# Mutating a minibinder against the DUF7734 domain-containing protein

The target was the DUF7734 domain-containing protein from Cyanophyceae.

Target sequence: MSPLQQLEAYSQQHPQEVLLVSARWLDGANREQEDCVMVFKGFSSSLMHSTAVDPDLPVLPTQAEILTIDRLASPYHPDQPQYLEQNLTWEGFVAQYLNIG

Starting minibinder sequence: PNYEVIIAEIEKRDGKLYYDDIEIYTENDPDDPNNGILIDEDDDIAFVRMFKDGDKITATILIPQ

Predicted starting complex, target first:
Amino acid sequence: MSPLQQLEAYSQQHPQEVLLVSARWLDGANREQEDCVMVFKGFSSSLMHSTAVDPDLPVLPTQAEILTIDRLASPYHPDQPQYLEQNLTWEGFVAQYLNIG
Amino acid sequence: PNYEVIIAEIEKRDGKLYYDDIEIYTENDPDDPNNGILIDEDDDIAFVRMFKDGDKITATILIPQ
Repeated sequence: MSPLQQLEAYSQQHPQEVLLVSARWLDGANREQEDCVMVFKGFSSSLMHSTAVDPDLPVLPTQAEILTIDRLASPYHPDQPQYLEQNLTWEGFVAQYLNIG
Repeated sequence: PNYEVIIAEIEKRDGKLYYDDIEIYTENDPDDPNNGILIDEDDDIAFVRMFKDGDKITATILIPQ
């Protein structure tokens, strides 16, 4: 189960939260690529790149590194986001929310 | 997880994009959009995938349940 799939599962169990996920990877030409992915109610969408219509297709490449995860309260307002936590690392998110309820 | 899909035409007016008079937020140029989000009256988020079809903007709107 990929990190993003685990975040989607978390979001399905917490429909009152929105996750913003910063990620980066190197493409086939060794160029740095980045994305911000919104995760809500079990689904993900890229904010910076195109996302496939089929929600079962990956939003991020398998080699992508999650840099930070922000937890926001729903409702999401782009002009006034309501952060619950900012700049969690992947490991911090796992320890706090995925290993033990 | 459950979802609904709506296929819709997106209106462009005053440099903004709309579905059924609800503004679509996007980081893309409104003249060449691909991704957006729509926030409904109940504050739920729908994910909007947009593409140009001639002079029209068509979207697939994914609504998580």

All structures and binding effects described here were predicted by computation, and none was measured.

## Binder loops and the hydrophobic face of the sheet

The first round introduced D32K at a binder loop position that had no lasting contact with the target. Compared with the starting design, it produced equivalent predicted binding and was not kept. Lys32 also stayed clear of the target, which probably explained why reversing the charge mattered so little. Elsewhere, binder Phe47 gained a contact with target Phe40.

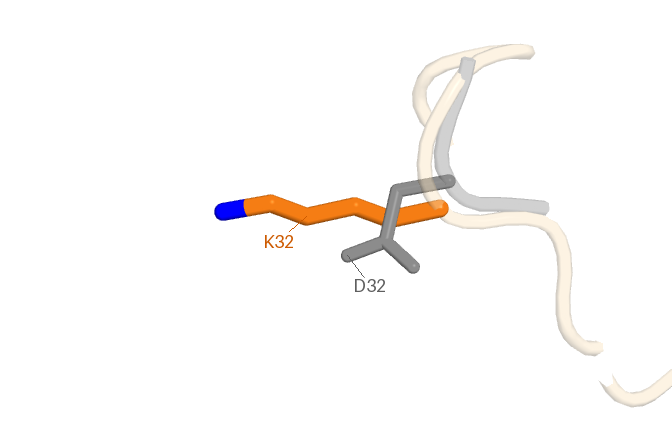
Binder mutation D32K, with the old side chain gray and the new one orange; target residues, blue in close-ups, were too distant to be drawn. Dashes in these pictures mark polar contacts in a single prediction; a bond that most other predictions lack is treated as absent in the text.

Round 2 tested P1L/E27L/F47L. Binder Pro1 had rested on target Phe43, Glu27 on target Leu47, and Phe47, in strand 5, on target Met38, Phe43 and Ser45. With these mutations, the design was predicted to rank below the running best as a binder. It could not be placed reliably on the target. Loss of the broad aromatic ring may have contributed, but its effect could not be separated from the two loop changes.

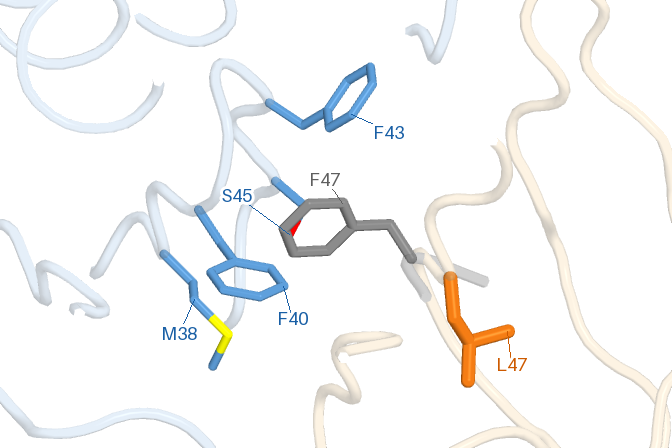
Binder mutation F47L beside target Met38, Phe40, Phe43 and Ser45.

Round 3 altered the binder's sheet with I39F/I45V/F47V. Ile39, in strand 4, had lain against target Tyr76 and Pro78, while Ile45, near Phe47 in strand 5, had sat among target Val18, Met38, Phe40 and Tyr76. When the combination was modeled, the complex was greatly destabilized, and no dependable binding mode emerged. The two valines plausibly left the hydrophobic patch underfilled, although crowding by the larger residue at 39 was also possible.

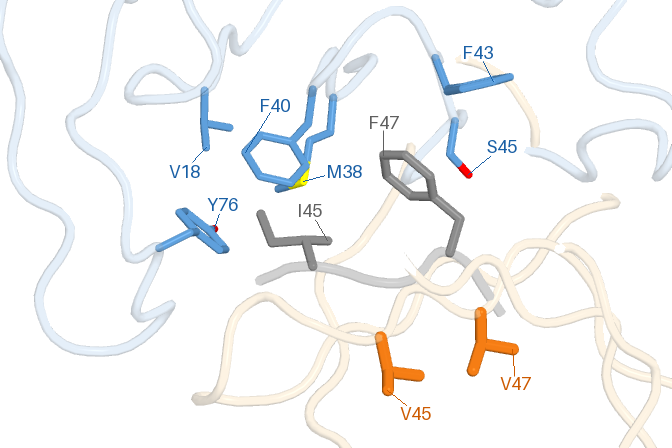
Binder mutations I45V/F47V, overlaid on the earlier pose, with target Val18, Met38, Phe40, Phe43, Ser45 and Tyr76.

In round 4, L62M replaced a binder leucine in strand 6 that had touched target Phe43 and Pro55. Predicted binding was about equal to that of the running best, which stayed unchanged. Met62 reached the same two residues, suggesting that a flexible nonpolar chain of similar volume could do the same job.

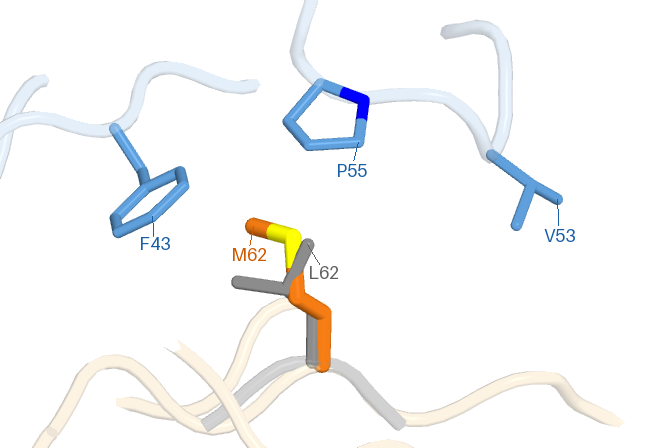
Binder mutation L62M with target Phe43, Val53 and Pro55.

Round 5 made E27D, shortening the binder loop residue that had leaned on target Leu47. The variant was expected to rank below the running best, and its position on the target was uncertain. Since the charge was preserved, the likely cost was the lost methylene group, which gives glutamate more reach and more nonpolar surface.

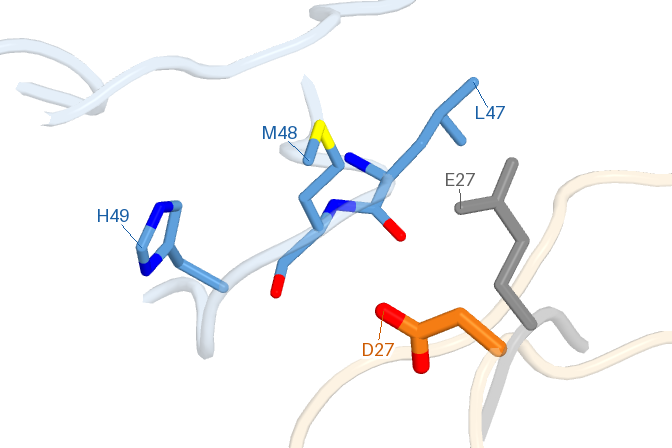
Binder mutation E27D, overlaid on the earlier pose, with target Leu47, Met48 and His49.

Round 6 placed P1E at the binder's N-terminus, where proline had met target Phe43. In the model, the complex was strongly destabilized. No trustworthy arrangement was obtained, so the cause could only be inferred: glutamate removed a compact ring and brought negative charge near target Glu8.

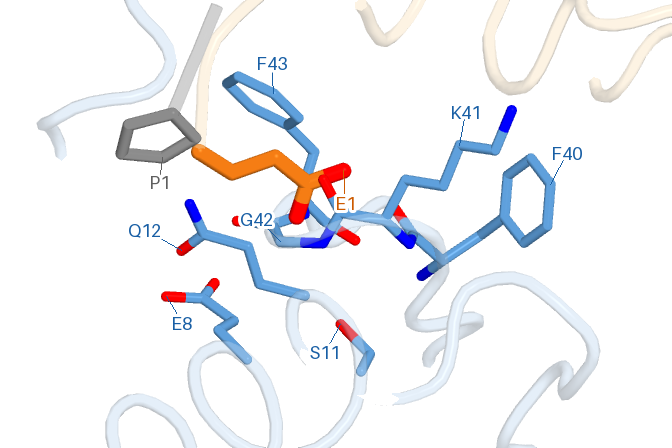
Binder mutation P1E, overlaid on the earlier pose, near target Glu8, Gln12, Lys41, Gly42 and Phe43.

Round 7 combined N35H/F47I. Binder Asn35, in a loop, had hydrogen-bonded to target Thr51 and the backbone of target Ser46 and His49 while touching Ser50; binder Phe47 had covered target Met38, Phe43 and Ser45. The pair produced much looser predicted binding than the running best, without a well-defined complex. Histidine may have failed to reproduce the amide's hydrogen-bond geometry, and branched isoleucine may have been a poor substitute for a flat ring. Neither was tested alone.

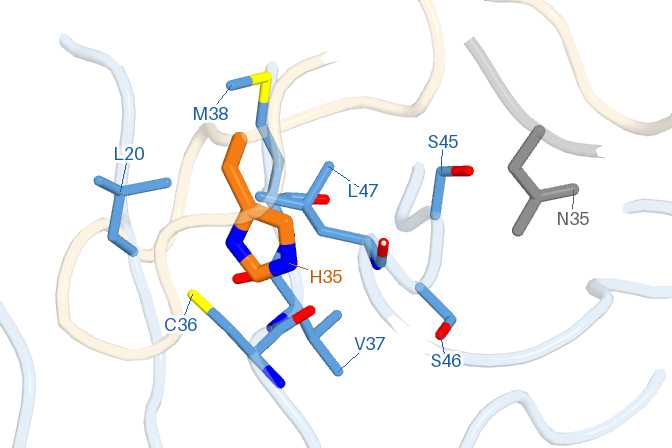
Binder mutation N35H, overlaid on the earlier pose, near target Met38, Ser45, Ser46 and Leu47.

## The surface around target Phe43 and Pro55

Round 8 introduced P1R/D32K/M50F. Of these binder residues, only Pro1 had held a steady contact, with target Phe43; Asp32 and the strand 5 residue Met50 had none. With these mutations, the design was predicted to rank above the running best, and all three were carried forward.

Binder Arg1 still lay against target Phe43, and it added salt bridges to target Glu8 and Asp56 and hydrogen bonds to the backbone of Gly42 and Pro55. Binder Lys32 and Phe50 remained out of contact, while Phe47 picked up target Phe40. Arginine was the likeliest contributor, because D32K alone had been neutral and an acidic site would also account for the result with P1E. An effect of M50F could not be excluded.

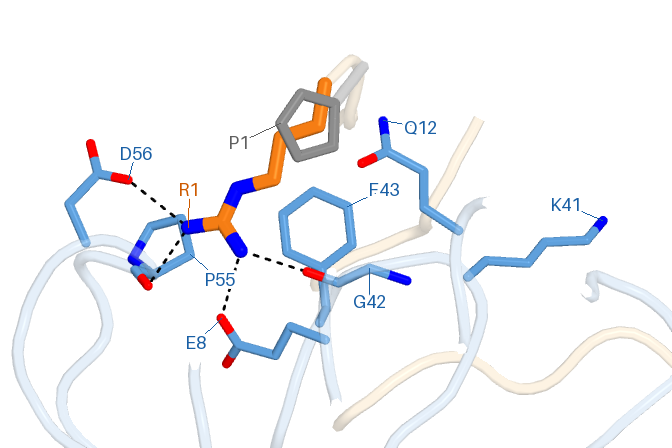
Binder mutation P1R with target Glu8, Gly42, Phe43, Pro55 and Asp56.

Round 9 applied Y3G/N28R/F47Y to this new design. Binder Tyr3, in strand 1, had covered target Phe43 and Pro55; the loop residue Asn28 had grazed target Leu47 and Met48; and Phe47 had contacted target Met38, Phe40, Phe43 and Ser45. When the set was modeled, the complex was severely destabilized and its geometry became unreliable. Glycine removed an entire aromatic side chain and may have weakened the strand, but the other mutations could have shared the responsibility.

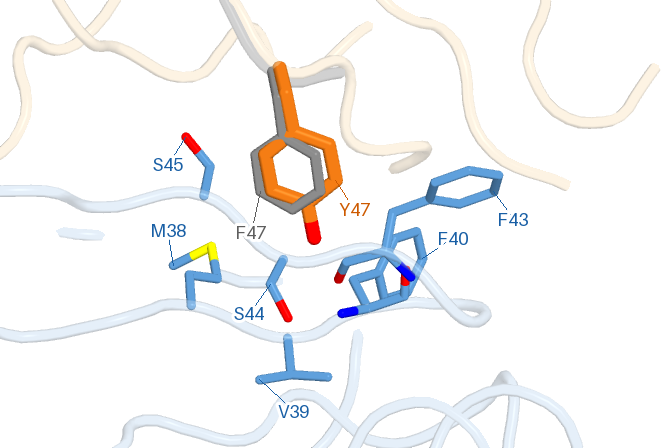
Binder mutation F47Y, overlaid on the earlier pose, near target Met38, Phe40, Phe43 and Ser45.

Round 10 paired N28D/L62F, changing the binder's light contact with target Leu47 and Met48 and its leucine against target Phe43 and Pro55. Computed binding was looser than for the running best. Asp28 remained marginal, whereas Phe62 met target Val53 and Pro55 and no longer Phe43. Binder Phe47, Arg49 and Pro64 also lost their packing against target Phe40, Val53 and Lys41, respectively. The bulky ring may have displaced its neighbors, although the added charge at 28 could also have mattered.

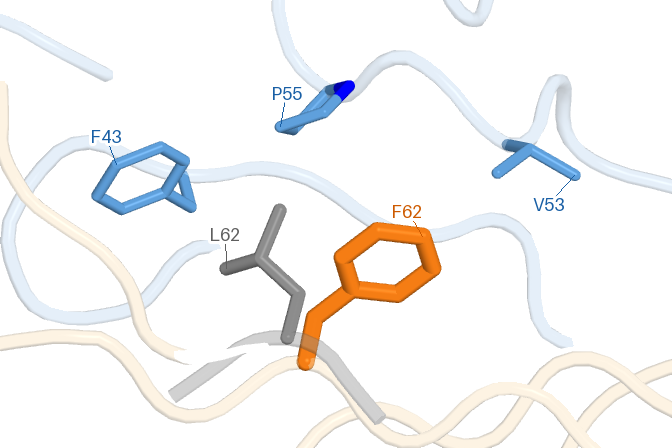
Binder mutation L62F beside target Phe43, Val53 and Pro55.

In round 11, L62V alone replaced the same binder leucine over target Phe43 and Pro55. The prediction placed this variant below the running best and left its docking unresolved. Valine was probably too short to span a surface that both leucine and methionine had reached.

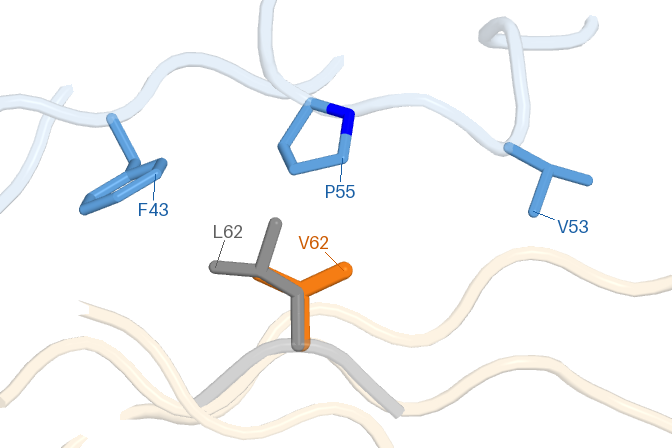
Binder mutation L62V with target Phe43, Val53 and Pro55.

## The rim at target Pro75 and Val53

Round 12 made D43G in binder strand 5, removing a side chain that had rested on target Pro75. When D43G was modeled, the complex was stabilized, and the variant became the running best. Gly43 only brushed target Ser74, Pro75 and Tyr76, so the contacts did not explain the gain. Glycine may have eased the local backbone geometry or avoided the cost of partly burying a carboxylate.

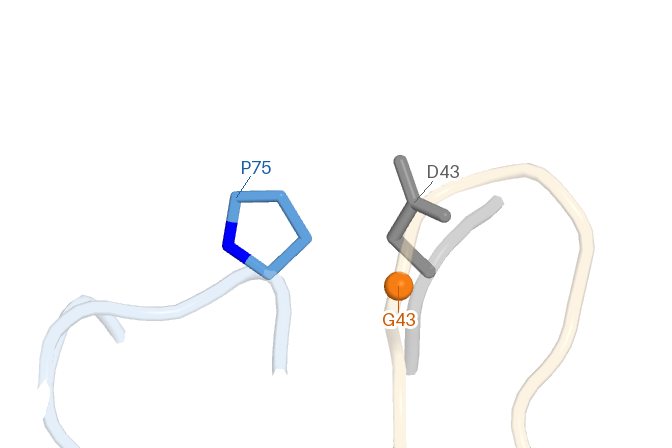
Binder mutation D43G next to target Pro75.

Round 13 tested Y25V/D44Y. Binder Tyr25, in a loop, had touched target Pro78, and Asp44, in strand 5, had lain against target Phe40 while forming a salt bridge with target Lys41. The pair gave looser predicted binding than the running best. Val25 made no lasting contact, and Tyr44 only skimmed target Phe40, Ser74 and Pro75. Binder Arg1 also lost its salt bridge to target Glu8, and binder Ile37 its contact with target Tyr76. Both mutations gave up an interaction with little in return, so either could have caused the decline.

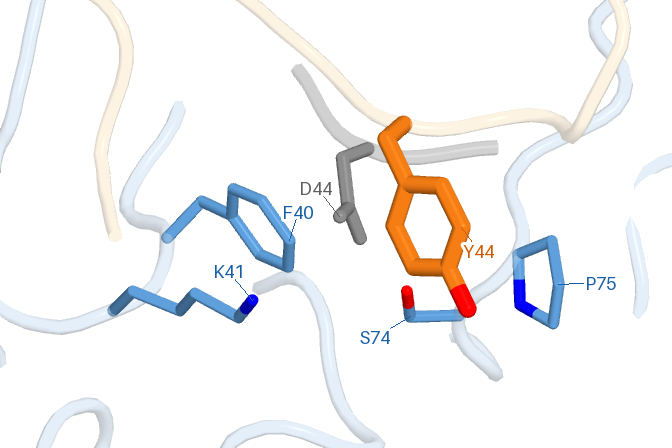
Binder mutation D44Y with target Phe40, Lys41, Ser74 and Pro75.

Round 14 introduced V5I/F51E in binder strands 1 and 5, where neither original residue had steadily engaged the target. With these mutations, the design was expected to rank above the running best, and both were retained. Ile5 just reached target Val53, Glu51 made no steady contact, and binder Phe47 exchanged target Phe40 for Ser44. These small shifts offered no clear explanation, and neither mutation could be credited individually.

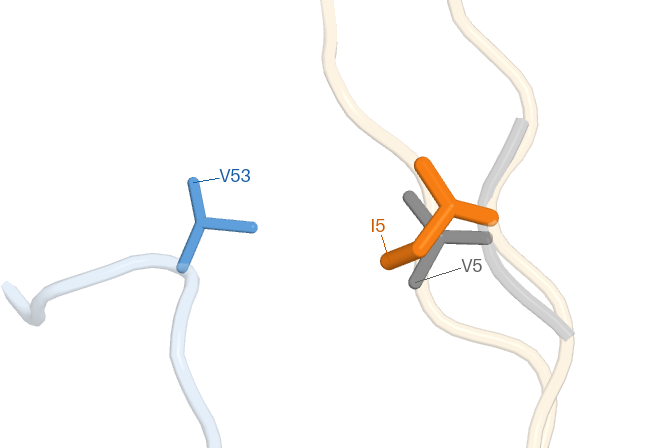
Binder mutation V5I near target Val53.

## The central patch at target Met38 and Ser45

Round 15 isolated F47V. In the running best, this binder phenylalanine had spread across target Met38, Phe43, Ser44 and Ser45. The mutation produced much looser predicted binding. Val47 touched only target Phe40 and Ser45, and binder Asp44 lost its packing against target Phe40. A small nonpolar group apparently could not replace the ring's coverage, which may also have contributed to the outcome of round 3.

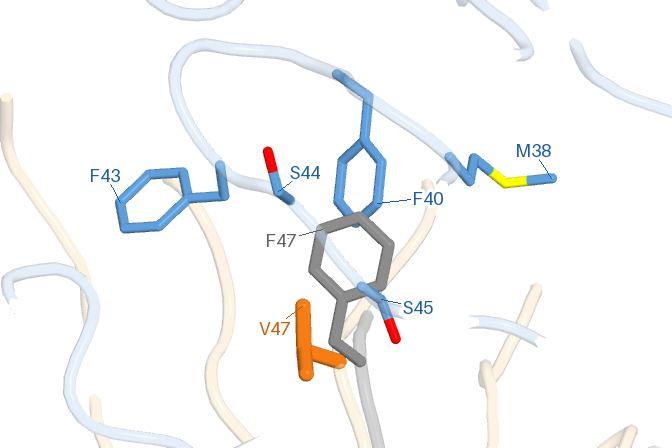
Binder mutation F47V among target Met38, Phe40, Phe43, Ser44 and Ser45.

Round 16 exchanged the same ring, with the same contacts, for a small polar side chain through F47T. The variant was predicted to rank below the running best. Thr47 touched target Ser45 and hydrogen-bonded to it, but left the rest of the patch. Binder Ile37 lost target Tyr76, and binder Arg49 lost its hydrogen bond to target Ser45 and its packing against Thr51. The new bond may have softened the penalty relative to valine without making up for the ring.

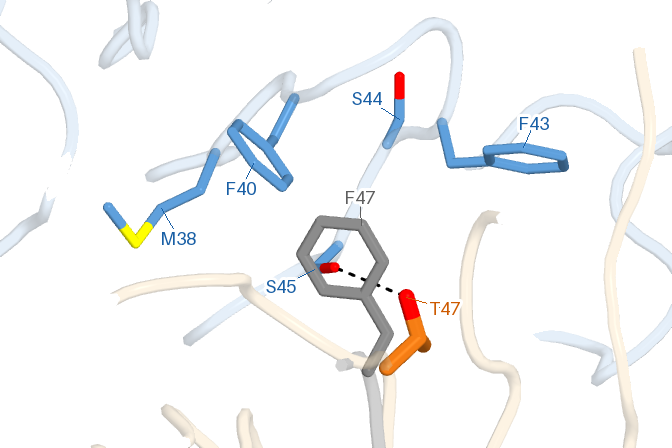
Binder mutation F47T among target Met38, Phe40, Phe43, Ser44 and Ser45.

Round 17 tested F47Y alone, adding a hydroxyl to the binder ring that covered this patch. In the model, the complex was destabilized. Tyr47 nevertheless kept the phenylalanine's contacts and added hydrogen bonds to the backbone of target Phe40 and Phe43, while binder Asp44 lost its contact with target Phe40. The contacts alone did not account for the result. Stripping water from the hydroxyl and making room for it may have cost more than the new bonds returned.

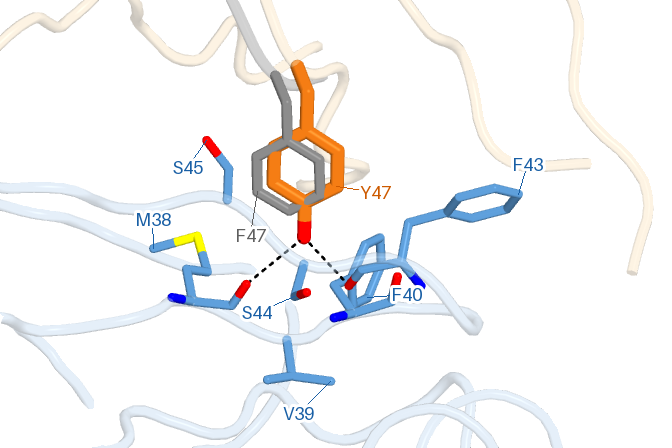
Binder mutation F47Y among target Met38, Val39, Phe40, Phe43, Ser44 and Ser45.

## The target loop from Leu47 to Val53

Round 18 made N28V in the binder loop, where asparagine had only glanced off target Leu47 and Met48. With N28V, the design was computed to rank below the running best. Val28 sat more firmly against target Met48, so the loss was not evident from the contacts. A branched nonpolar residue may have suited the loop's conformation or solvent exposure less well than asparagine.

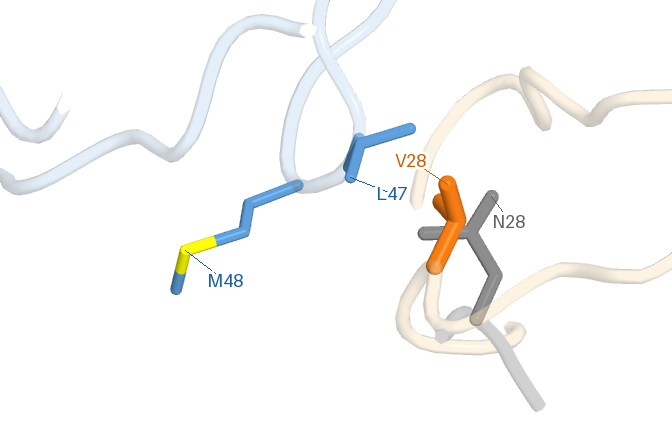
Binder mutation N28V beside target Leu47 and Met48.

Round 19 introduced T60W in binder strand 6, where threonine had contacted target Val53. Compared with the running best, it produced tighter predicted binding and was kept. Trp60 lay against the same valine, probably covering it more fully with its large indole ring. Elsewhere, binder Gly43 gained a backbone-to-backbone hydrogen bond with target Tyr76, binder Phe47 regained target Phe40, and binder Arg49 shifted its packing from target Thr51 to Ala52. Part of the benefit may therefore have come from a better seating of the whole sheet.

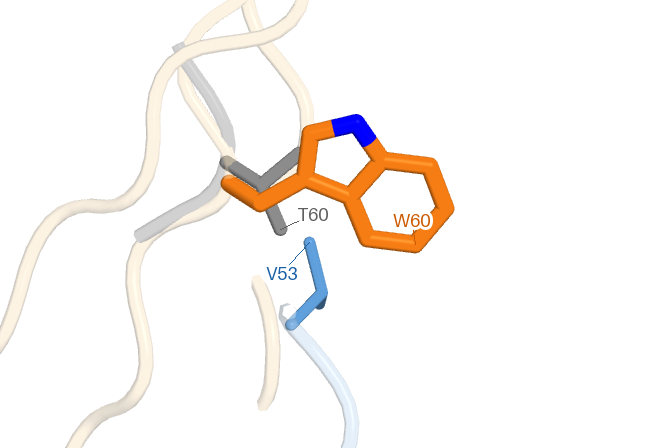
Binder mutation T60W next to target Val53.

## The interface as a whole

The design from round 19 was the best overall. It carried P1R/V5I/D32K/D43G/M50F/F51E/T60W and was predicted to bind far better than the starting design, with a confidently modeled interface.

Final minibinder sequence: RNYEIIIAEIEKRDGKLYYDDIEIYTENDPDKPNNGILIDEDGDIAFVRFEKDGDKITAWILIPQ

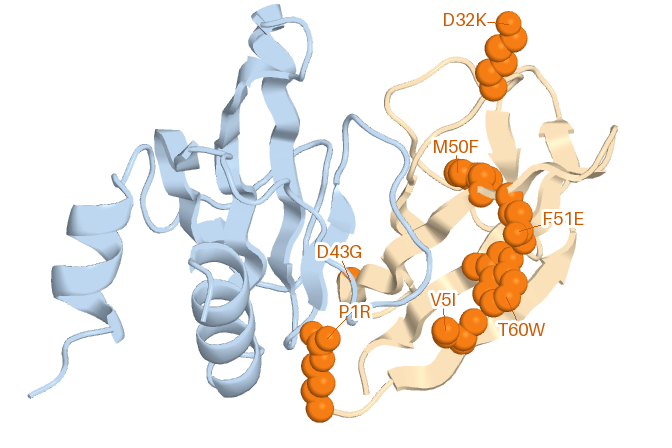
The final complex, with the target pale blue, the binder pale orange and the side chains that differ from the start shown as orange spheres.

The predictions favored a binder sheet with closely fitted hydrophobic side chains. Binder Ile45 and Phe47 covered the patch around target Met38 and Phe40; binder Tyr3, Leu62 and Pro64 surrounded target Phe43; and binder Tyr25, Ile37 and Ile39 met the target loop bearing Tyr76 and Pro78. The clearest preference was for phenylalanine at binder position 47, where valine, threonine and tyrosine each weakened predicted binding, even when they added hydrogen bonds. Position 62 suited leucine or methionine, and position 60 benefited from tryptophan. Support for binder Tyr3, Tyr25, Ile39 and Ile45 was less direct, since they were changed only in combinations, and Ile37 and Pro64 were never varied.

Around this core, the models favored arginine at binder position 1, facing target Glu8 and Asp56, although it arrived with other mutations. They also favored glycine at binder position 43, whose backbone ultimately paired with target Tyr76. The best design retained Asp44 opposite target Lys41, along with Asn34, Asn35 and Arg49 as hydrogen-bonding partners for the target segment from Ser44 to Ala52. On the binder, the predictions argued against glutamate at position 1, aspartate at 27, valine at 28 or 62 and, less certainly, phenylalanine at 62. Above all, they argued against giving up the phenyl ring at position 47.